# Editing a minibinder against a GbsR/MarR family regulator

The target is a GbsR/MarR family transcriptional regulator from Alteromonadaceae.

Target sequence: MGKSKQKLIEDFVENMGLIAQDDGMPRIAGRVMGLLMMEEAALSFSQLSERLDVSRASISTNTRLLLHLGIIQRIGKRGERQDYFSLAANPFESLLGGIVSRMQRAKLVIKETRQALPKEMDHAMRSLDDIQTFYESFERAIRPLASPQSLSQSSARTNTEDS

Starting binder: SDREYQRELMRRFAAILEEFQDYLDDLADDADDDDDDDDDHRRRVALLRRAFRRLTEPAAFFASVLLNQ

The two are predicted to dock like this:
Amino acid sequence: MGKSKQKLIEDFVENMGLIAQDDGMPRIAGRVMGLLMMEEAALSFSQLSERLDVSRASISTNTRLLLHLGIIQRIGKRGERQDYFSLAANPFESLLGGIVSRMQRAKLVIKETRQALPKEMDHAMRSLDDIQTFYESFERAIRPLASPQSLSQSSARTNTEDS
Amino acid sequence: SDREYQRELMRRFAAILEEFQDYLDDLADDADDDDDDDDDHRRRVALLRRAFRRLTEPAAFFASVLLNQ
Repeated sequence: MGKSKQKLIEDFVENMGLIAQDDGMPRIAGRVMGLLMMEEAALSFSQLSERLDVSRASISTNTRLLLHLGIIQRIGKRGERQDYFSLAANPFESLLGGIVSRMQRAKLVIKETRQALPKEMDHAMRSLDDIQTFYESFERAIRPLASPQSLSQSSARTNTEDS
Repeated sequence: SDREYQRELMRRFAAILEEFQDYLDDLADDADDDDDDDDDHRRRVALLRRAFRRLTEPAAFFASVLLNQ
């Protein structure tokens, strides 16, 4: 039937690290995420370092990345000054929101570059048009997932960008 | 409940991601002609594929792991 719970957790954590590397994410970030998924409880900085057998510097770098991506959250425990970490409540929605935000920034850069290009640079102009069209199509497909059934239509209105 | 909702979002994202990856693959295949416009097209497609991968990697990673559990 099942192996020991500890062995299953260790295998999952290592596999998450390998998958992260294959997808362009740091291996340790994948292991941190995997451990937090399996523990179902918040873990302190020291617990992450000990459980994963990695340096505190490595934990600091990788938790900062995961916090920035919205995959994990910092939790303060009542009566304690040390920080704990857990998976965010809706990490996938946060990731999708980040994608939309980055696409909007890229579209602004493309728009400004296109406005500055000399007309005789037809090749560059076509390249920018192709990229812009792709980003607009992908953003249109992804945006509902980033803020599904939310009444925050203001996000769409504040993004008065043309598709 | 909330877990099933998150899995549905990941499933929809994975389908959209696959559709757009297929589109980029089809664009790359169209660049097999041997003229100057095709070299330019090939370079544009390569840049777009790279940008798309970097844009989607964290979410793709998250979805691939959780949907395959």

All structures and binding effects described here come from computation, and none has been measured.

## The first helix and the tail

Step 1 edits the binder's phenylalanine 20 to glycine, serine 64 to asparagine and glutamine 69 to phenylalanine. Phe20, in the first helix, lies against target Phe134, Ser137, Phe138 and Ala141. Ser64, in the second, grazes target Ile19 and Asp23, and the tail's Gln69 meets target Phe12. The result is expected to be a weaker binder, so the starting design remains the current lead. Asn64 and Phe69 change little, but Gly20 only skims target Phe134, probably leaving a hydrophobic patch uncovered.

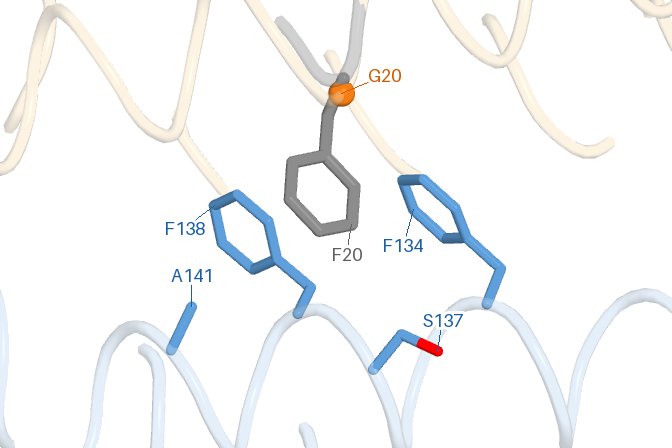
Phenylalanine 20 to glycine beside target Phe134 and Phe138, with the old side chain gray, the new one orange and target residues blue. In every panel, a dashed line is a polar contact in that particular model; the discussion ignores those that don't recur across predictions.

Step 2 changes tyrosine 5 to histidine and alanine 51 to leucine. Tyr5, in the first helix, has no lasting partner, and Ala51, in the second, just reaches target Tyr135. This design is predicted to bind more tightly and becomes the current lead. His5 hydrogen-bonds to target Glu93, and Leu51 rests on target Ile131. Either the polar link or the added hydrophobic cover could be responsible.

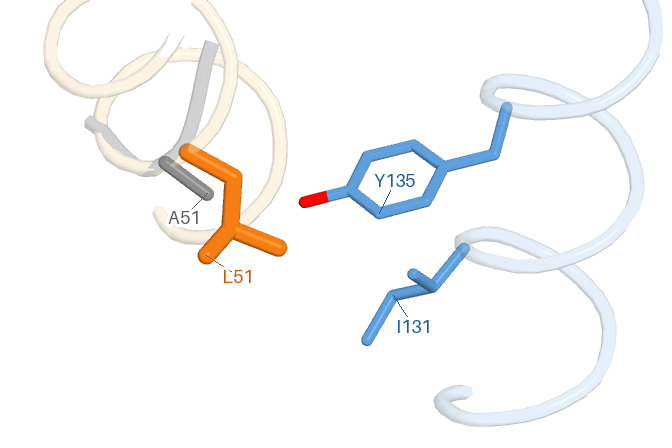
Alanine 51 to leucine, with target Ile131 and Tyr135.

Step 3 takes methionine 10, a first-helix contact of target Phe92, to tyrosine, and phenylalanine 20, on the target's Phe134 patch, to leucine. The pair comes out far behind in the prediction and is dropped. No reliable bound arrangement emerges, so contacts cannot explain the loss.

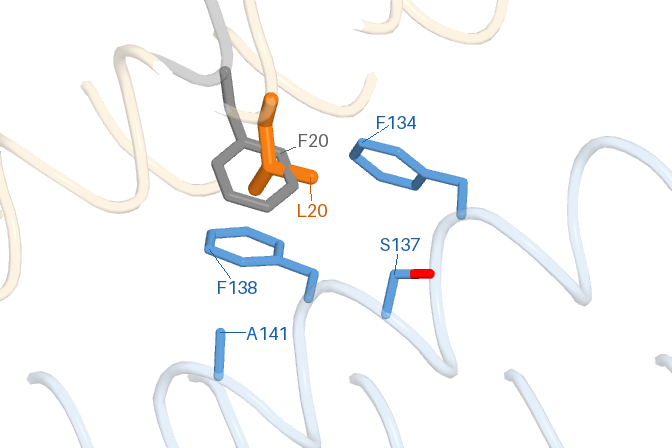
Phenylalanine 20 to leucine, with target Phe134, Ser137, Phe138 and Ala141.

## Along the second helix

Step 4 edits arginine 44 to histidine and leucine 55 to phenylalanine. Arg44 forms a salt bridge with target Asp130, beside Ser127 and the like-charged Arg126. Leu55 touches target Ile99 and Met103, and its backbone hydrogen-bonds to Arg102. These edits are expected to reduce affinity sharply. His44 offers target Asp130 only a hydrogen bond, while Phe55 trades target Ile99 for Tyr135 and loses the backbone bond. Lost charge pairing and an oversized ring may both contribute.

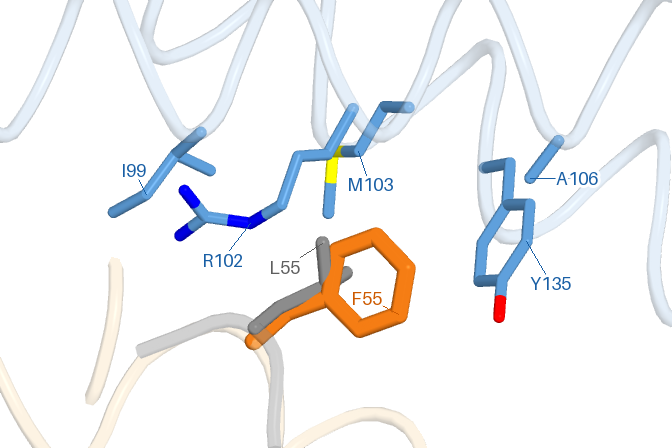
Leucine 55 to phenylalanine, with target Ile99, Arg102, Met103 and Tyr135.

In step 5, leucine 51 to methionine accompanies alanine 59 to leucine. The old residues touch target Ile131 and Leu95, respectively. The design is predicted to bind more weakly. Met51 adds target Tyr135 and Leu59 adds Phe92 and Ile99, but the binder's Leu55 loses its backbone bond and Val65 leaves target Ile19. The extra bulk may displace the helix.

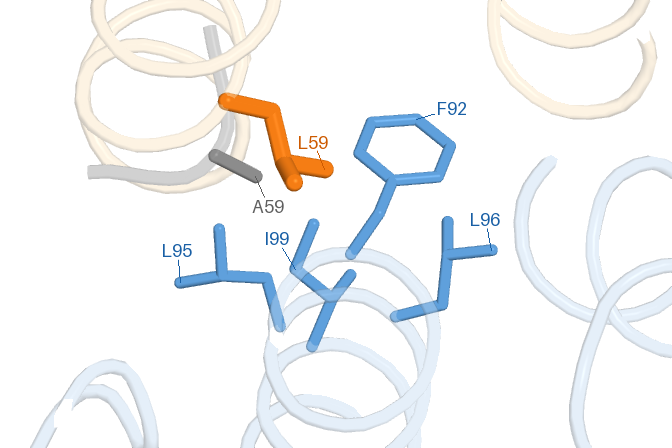
Alanine 59 to leucine, with target Phe92, Leu95 and Ile99.

Step 6 pairs arginine 44 to histidine with valine 65 to lysine. Arg44 bridges to target Asp130, and Val65 covers target Met16 and Ile19. A much weaker binder is expected. His44 hydrogen-bonds to target Ser127 instead, and the binder's Asp40 loses its bond to target His123. Lys65 finds no stable partner, plausibly because its charge suits that greasy surface poorly.

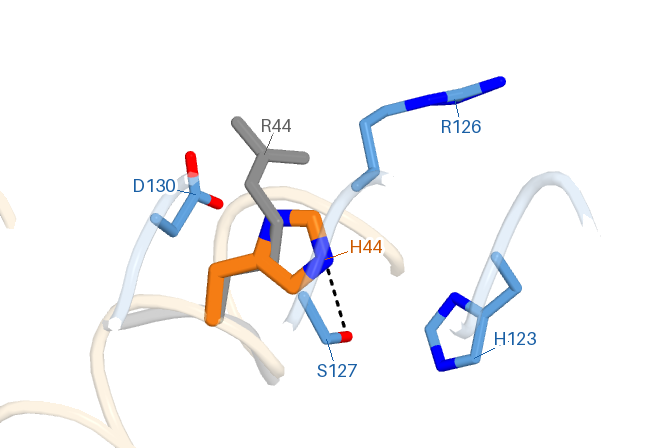
Arginine 44 to histidine near target Ser127 and Asp130, with the old binder laid onto the new pose.

Step 7 changes tyrosine 23 to serine, aspartate 40 to glutamine and glutamate 57 to lysine. The first helix's Tyr23 leans on target Phe134. Asp40 bonds to target His123 and Arg126, and Glu57, beside target Asp23, hydrogen-bonds to the backbone of Gly24. The trio comes out behind in the prediction. Ser23 loses contact, while Gln40 and Lys57 stay against the target without their polar bonds, which may account for the decline.

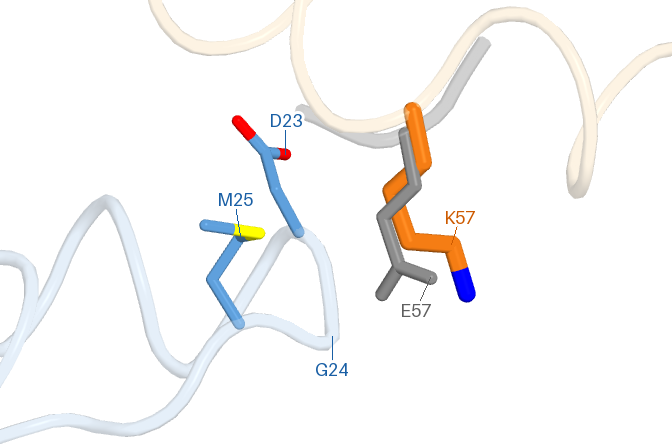
Glutamate 57 to lysine, with target Asp23, Gly24 and Met25.

## Around target Phe12 and Phe92

Step 8 edits methionine 10 to alanine, glutamate 18 to arginine and glutamine 69 to methionine. Met10 touches target Phe92, Glu18 in the same helix has no regular partner, and Gln69 brushes target Phe12. The combination is expected to enhance affinity and becomes the current lead. Ala10 still meets target Phe92, and Arg18 stays free. Met69 lies on target Phe12 and Met37, while the binder's Val65 gains target Met33 and Met37. Although some contacts elsewhere lapse, better hydrophobic packing around the tail is a plausible cause. No edit is tested alone.

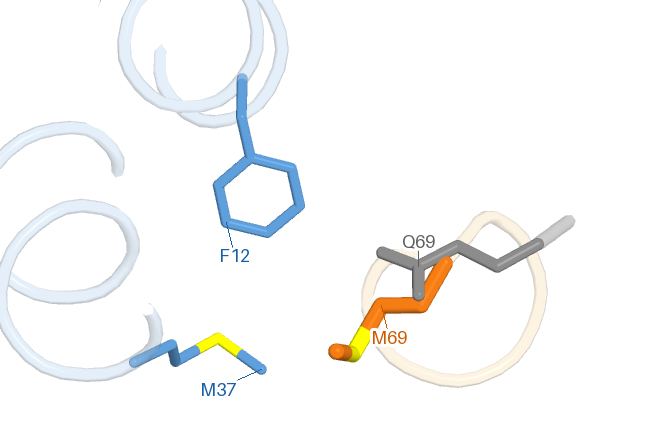
Glutamine 69 to methionine, with target Phe12 and Met37.

Step 9 combines phenylalanine 20 to glycine with methionine 69 to phenylalanine. Phe20 covers the target's Phe134 patch, and Met69 spans target Phe12 and Met37. Weaker binding is predicted. Gly20 again gives up nearly all the ring's contacts, the likelier cost, though Phe69 also exchanges target Met37 for Ile19.

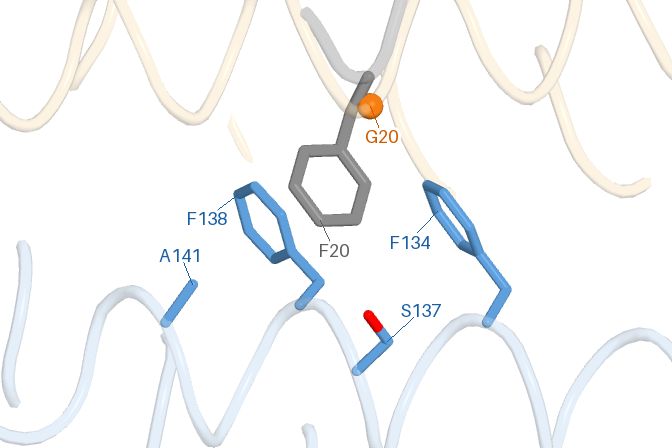
Phenylalanine 20 to glycine, with target Phe134, Ser137, Phe138 and Ala141.

## The target's aromatic helix and its neighbors

Step 10 edits leucine 24 to tyrosine and leucine 55 to phenylalanine. Leu24, in the first helix, touches target Phe134, and Leu55 now sits among target Ile99, Met103, Tyr135 and Phe138. The design falls far behind in the prediction. Tyr24 keeps its partner, but the binder's Phe20, Tyr23 and Leu48 all lose target Phe134. Phe55 loses target Ile99 and Phe138. The added rings seem to crowd a close fit.

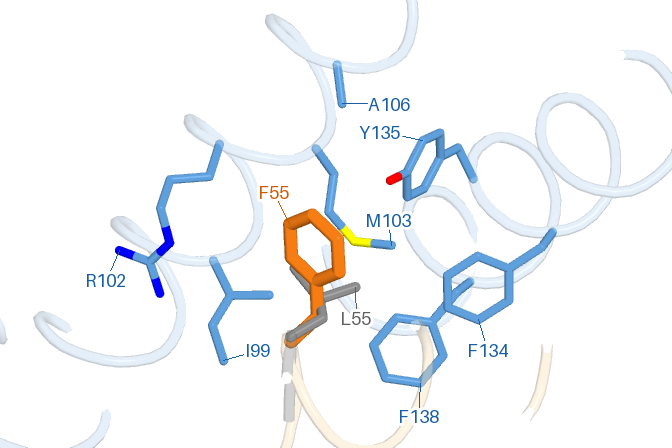
Leucine 55 to phenylalanine, with target Ile99, Met103, Tyr135 and Phe138.

Step 11 makes the edits isoleucine 16 to tryptophan and glutamate 57 to valine. Ile16, in the first helix, nestles against target Phe138, Ala141 and Ile142, and Glu57 touches target Gly24. This is expected to be a far weaker binder. Val57 adds target Met25 and Trp16 keeps the old partners, but the binder's Phe20 loses target Ser137, Phe138 and Ala141. Tryptophan probably pushes its neighbor aside.

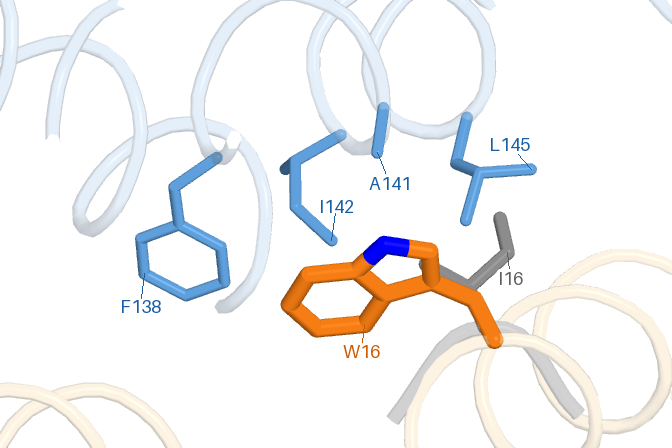
Isoleucine 16 to tryptophan, with target Phe138, Ala141 and Ile142.

Step 12 changes arginine 44 to glutamine, proline 58 to methionine and alanine 63 to leucine, all in the second helix. Their target partners are Asp130 and its neighbors for Arg44, Met25 and Leu69 for Pro58, and Phe92 for Ala63. Binding is predicted to be much weaker. Gln44 keeps only target Ser127, Met58 loses target Leu69, and Leu63 scarcely reaches target Phe92. The binder's Asp40 also loses its polar bonds, suggesting that it relies on Arg44.

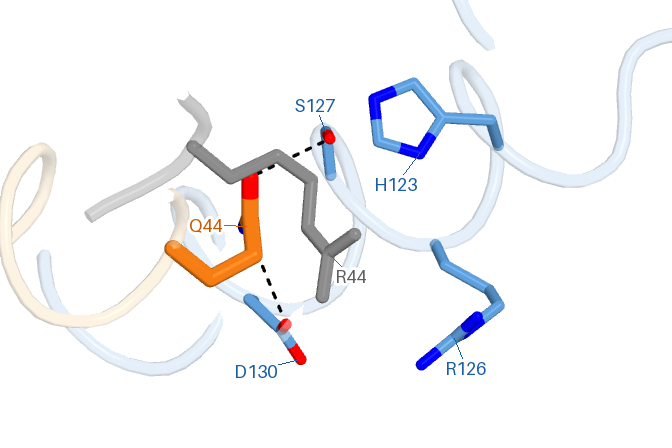
Arginine 44 to glutamine, with target Arg126, Ser127 and Asp130.

Step 13 edits leucine 51 to tryptophan, phenylalanine 52 to tryptophan and leucine 66 to isoleucine. These second-helix residues meet target Ile131, the Phe134 and Phe138 pair, and Phe92, respectively. The edits are expected to reduce affinity. Trp52 holds its contacts, but Trp51 only grazes target Ala106 and Tyr135, Ile66 draws back from target Phe92, and the binder's Asp40 loses its bonds. Larger rings apparently bring no better fit.

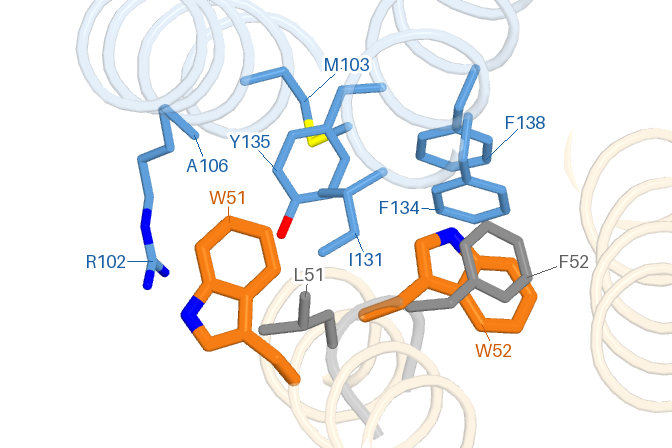
Phenylalanine 52 to tryptophan and leucine 51 to tryptophan, with target Ile131, Phe134, Tyr135 and Phe138.

Step 14 combines histidine 5 to isoleucine, phenylalanine 20 to glutamate and phenylalanine 52 to tryptophan. His5 bonds to target Glu93 and touches Pro148, while both phenylalanines contact target Phe134 and Phe138. The prediction puts this design far behind. Ile5 cannot make the hydrogen bond, and Trp52 keeps its partners. Glu20 retains only target Phe138, and a charge against that ring is probably costly.

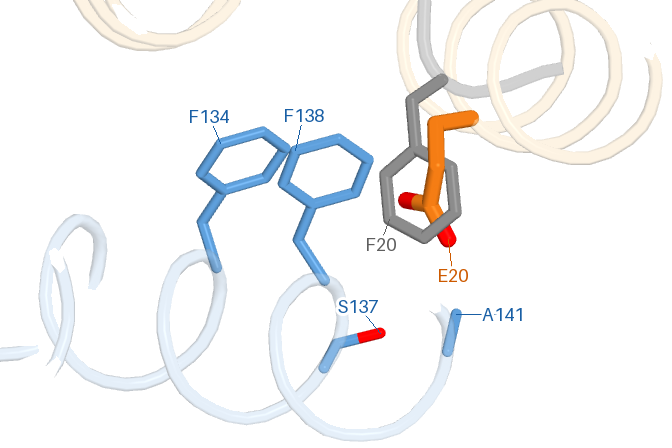
Phenylalanine 20 to glutamate, with target Phe134, Ser137, Phe138 and Ala141.

## From the target's Met25 loop to its hydrophobic core

Step 15 changes proline 58 to alanine and serine 64 to asparagine. Pro58 rests on target Met25 and Leu69, and Ser64 hydrogen-bonds to target Asp23. Predicted affinity is about the same, and the current lead stays. Ala58 keeps both partners, while Asn64 preserves the bond and adds target Ile19. Each appears able to do its predecessor's job.

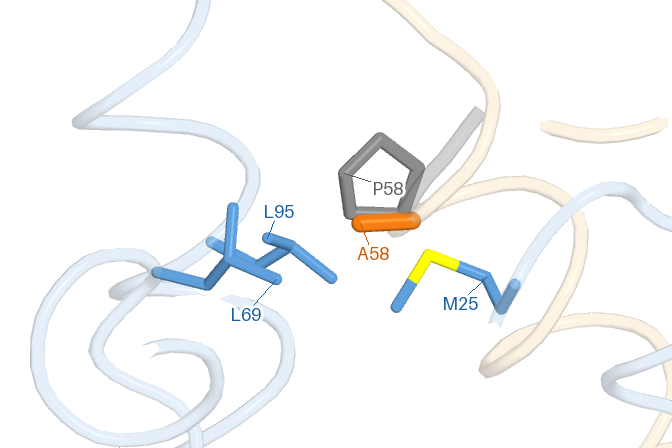
Proline 58 to alanine, with target Met25 and Leu69.

Step 16 edits tyrosine 23 to lysine and leucine 55 to alanine. Tyr23 touches target Phe134, and Leu55 occupies the site beside target Ile99 and Met103. The design comes out roughly level in the prediction and is not carried forward. Both new residues make only faint contact, suggesting that Tyr23 is dispensable and that position 55 tolerates shrinking better than growth.

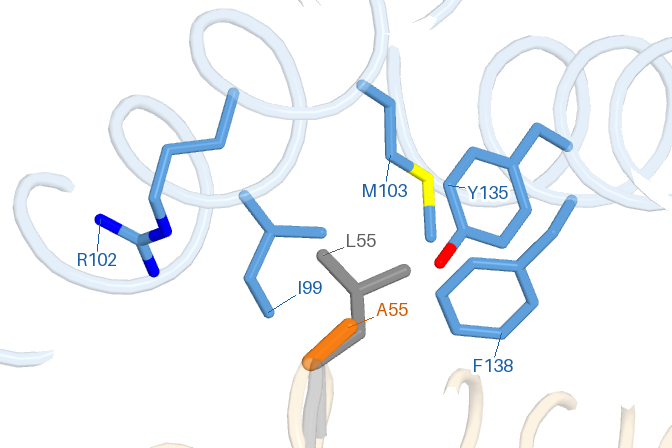
Leucine 55 to alanine, with target Ile99, Met103, Tyr135 and Phe138.

Step 17 takes alanine 10, against target Phe92, to tryptophan, and leucine 55, beside target Ile99 and Met103, to tryptophan. The pair is expected to reduce affinity greatly. Trp10 still meets target Phe92, but the binder's Leu66 no longer does. Trp55 loses target Ile99 and Phe138, as phenylalanine did, consistent with too little room for a ring.

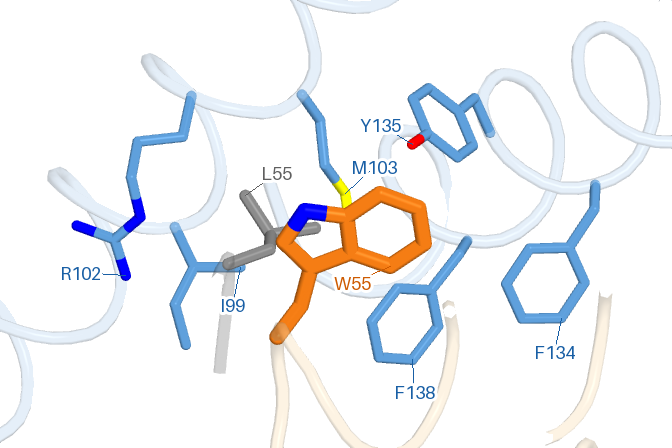
Leucine 55 to tryptophan, with target Ile99, Met103, Tyr135 and Phe138.

Step 18 edits phenylalanine 13 to tyrosine, tyrosine 23 to arginine and arginine 44 to glutamate. Phe13, in the first helix, sits among target Phe92, Leu96 and Ile142. Tyr23 touches target Phe134, and Arg44 pairs with target Asp130. The design is predicted to bind far more weakly. Tyr13 adds target Ile99 but brings a hydroxyl into oily surroundings, and Arg23 makes only glancing contact. Glu44 faces the like-charged target Asp130, and the binder's Asp40 loses its bonds, so charge repulsion is a likely contributor.

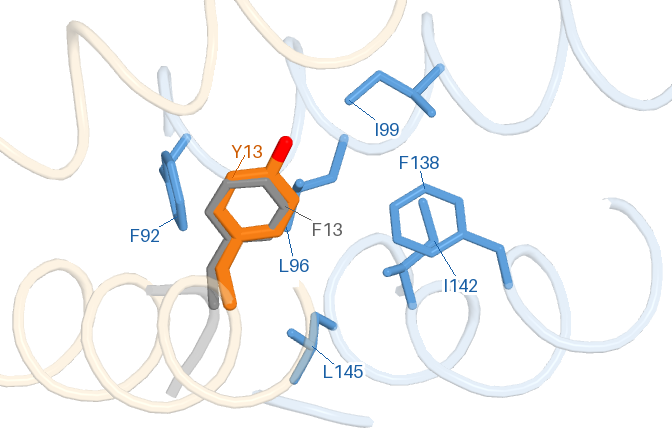
Phenylalanine 13 to tyrosine, with target Phe92, Leu96, Ile99 and Ile142.

## The interface as a whole

The best design comes from step 8 and carries His5, Ala10, Arg18, Leu51 and Met69. Its modelled interface is confident, and it is predicted to bind far more tightly than the starting design.

Final binder: SDREHQRELARRFAAILREFQDYLDDLADDADDDDDDDDDHRRRVALLRRLFRRLTEPAAFFASVLLNM

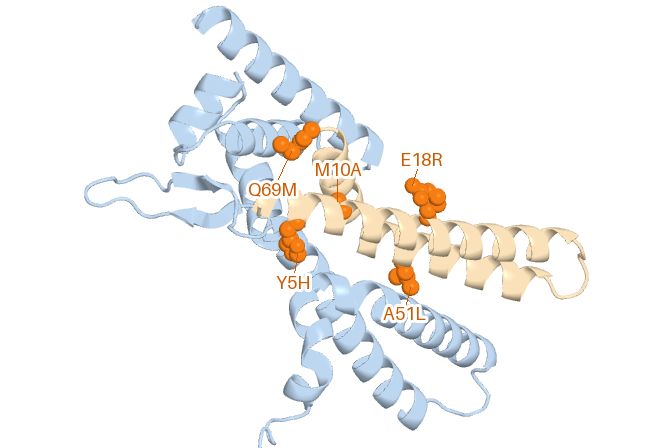
The final complex, with the target pale blue, the binder pale orange and side chains that differ from the start as orange spheres.

Edits always came in groups, so lessons about single positions are inferences. The predictions favor a closely fitted hydrophobic face, with the binder's Phe13, Ile16, Phe20 and Phe52 covering the target from Phe92 and Leu96 across to Phe134, Phe138 and Ile142. Every design that replaces Phe20 falls behind. The binder's Phe61 and Phe62, never edited, extend this face toward target Met25 and Met33, and leucine at 51, valine at 65 and methionine at 69 suit its margins.

Among polar contacts, the predictions favor the binder's Arg44 opposite target Asp130, Asp40 beside target His123 and Arg126, and His5 near target Glu93. Position 58 accepts proline or alanine, and 64 accepts serine or asparagine. The changes to avoid are large rings at binder positions 10, 16, 51 and 55, charges at 20 and 65, and loss of the arginine at 44.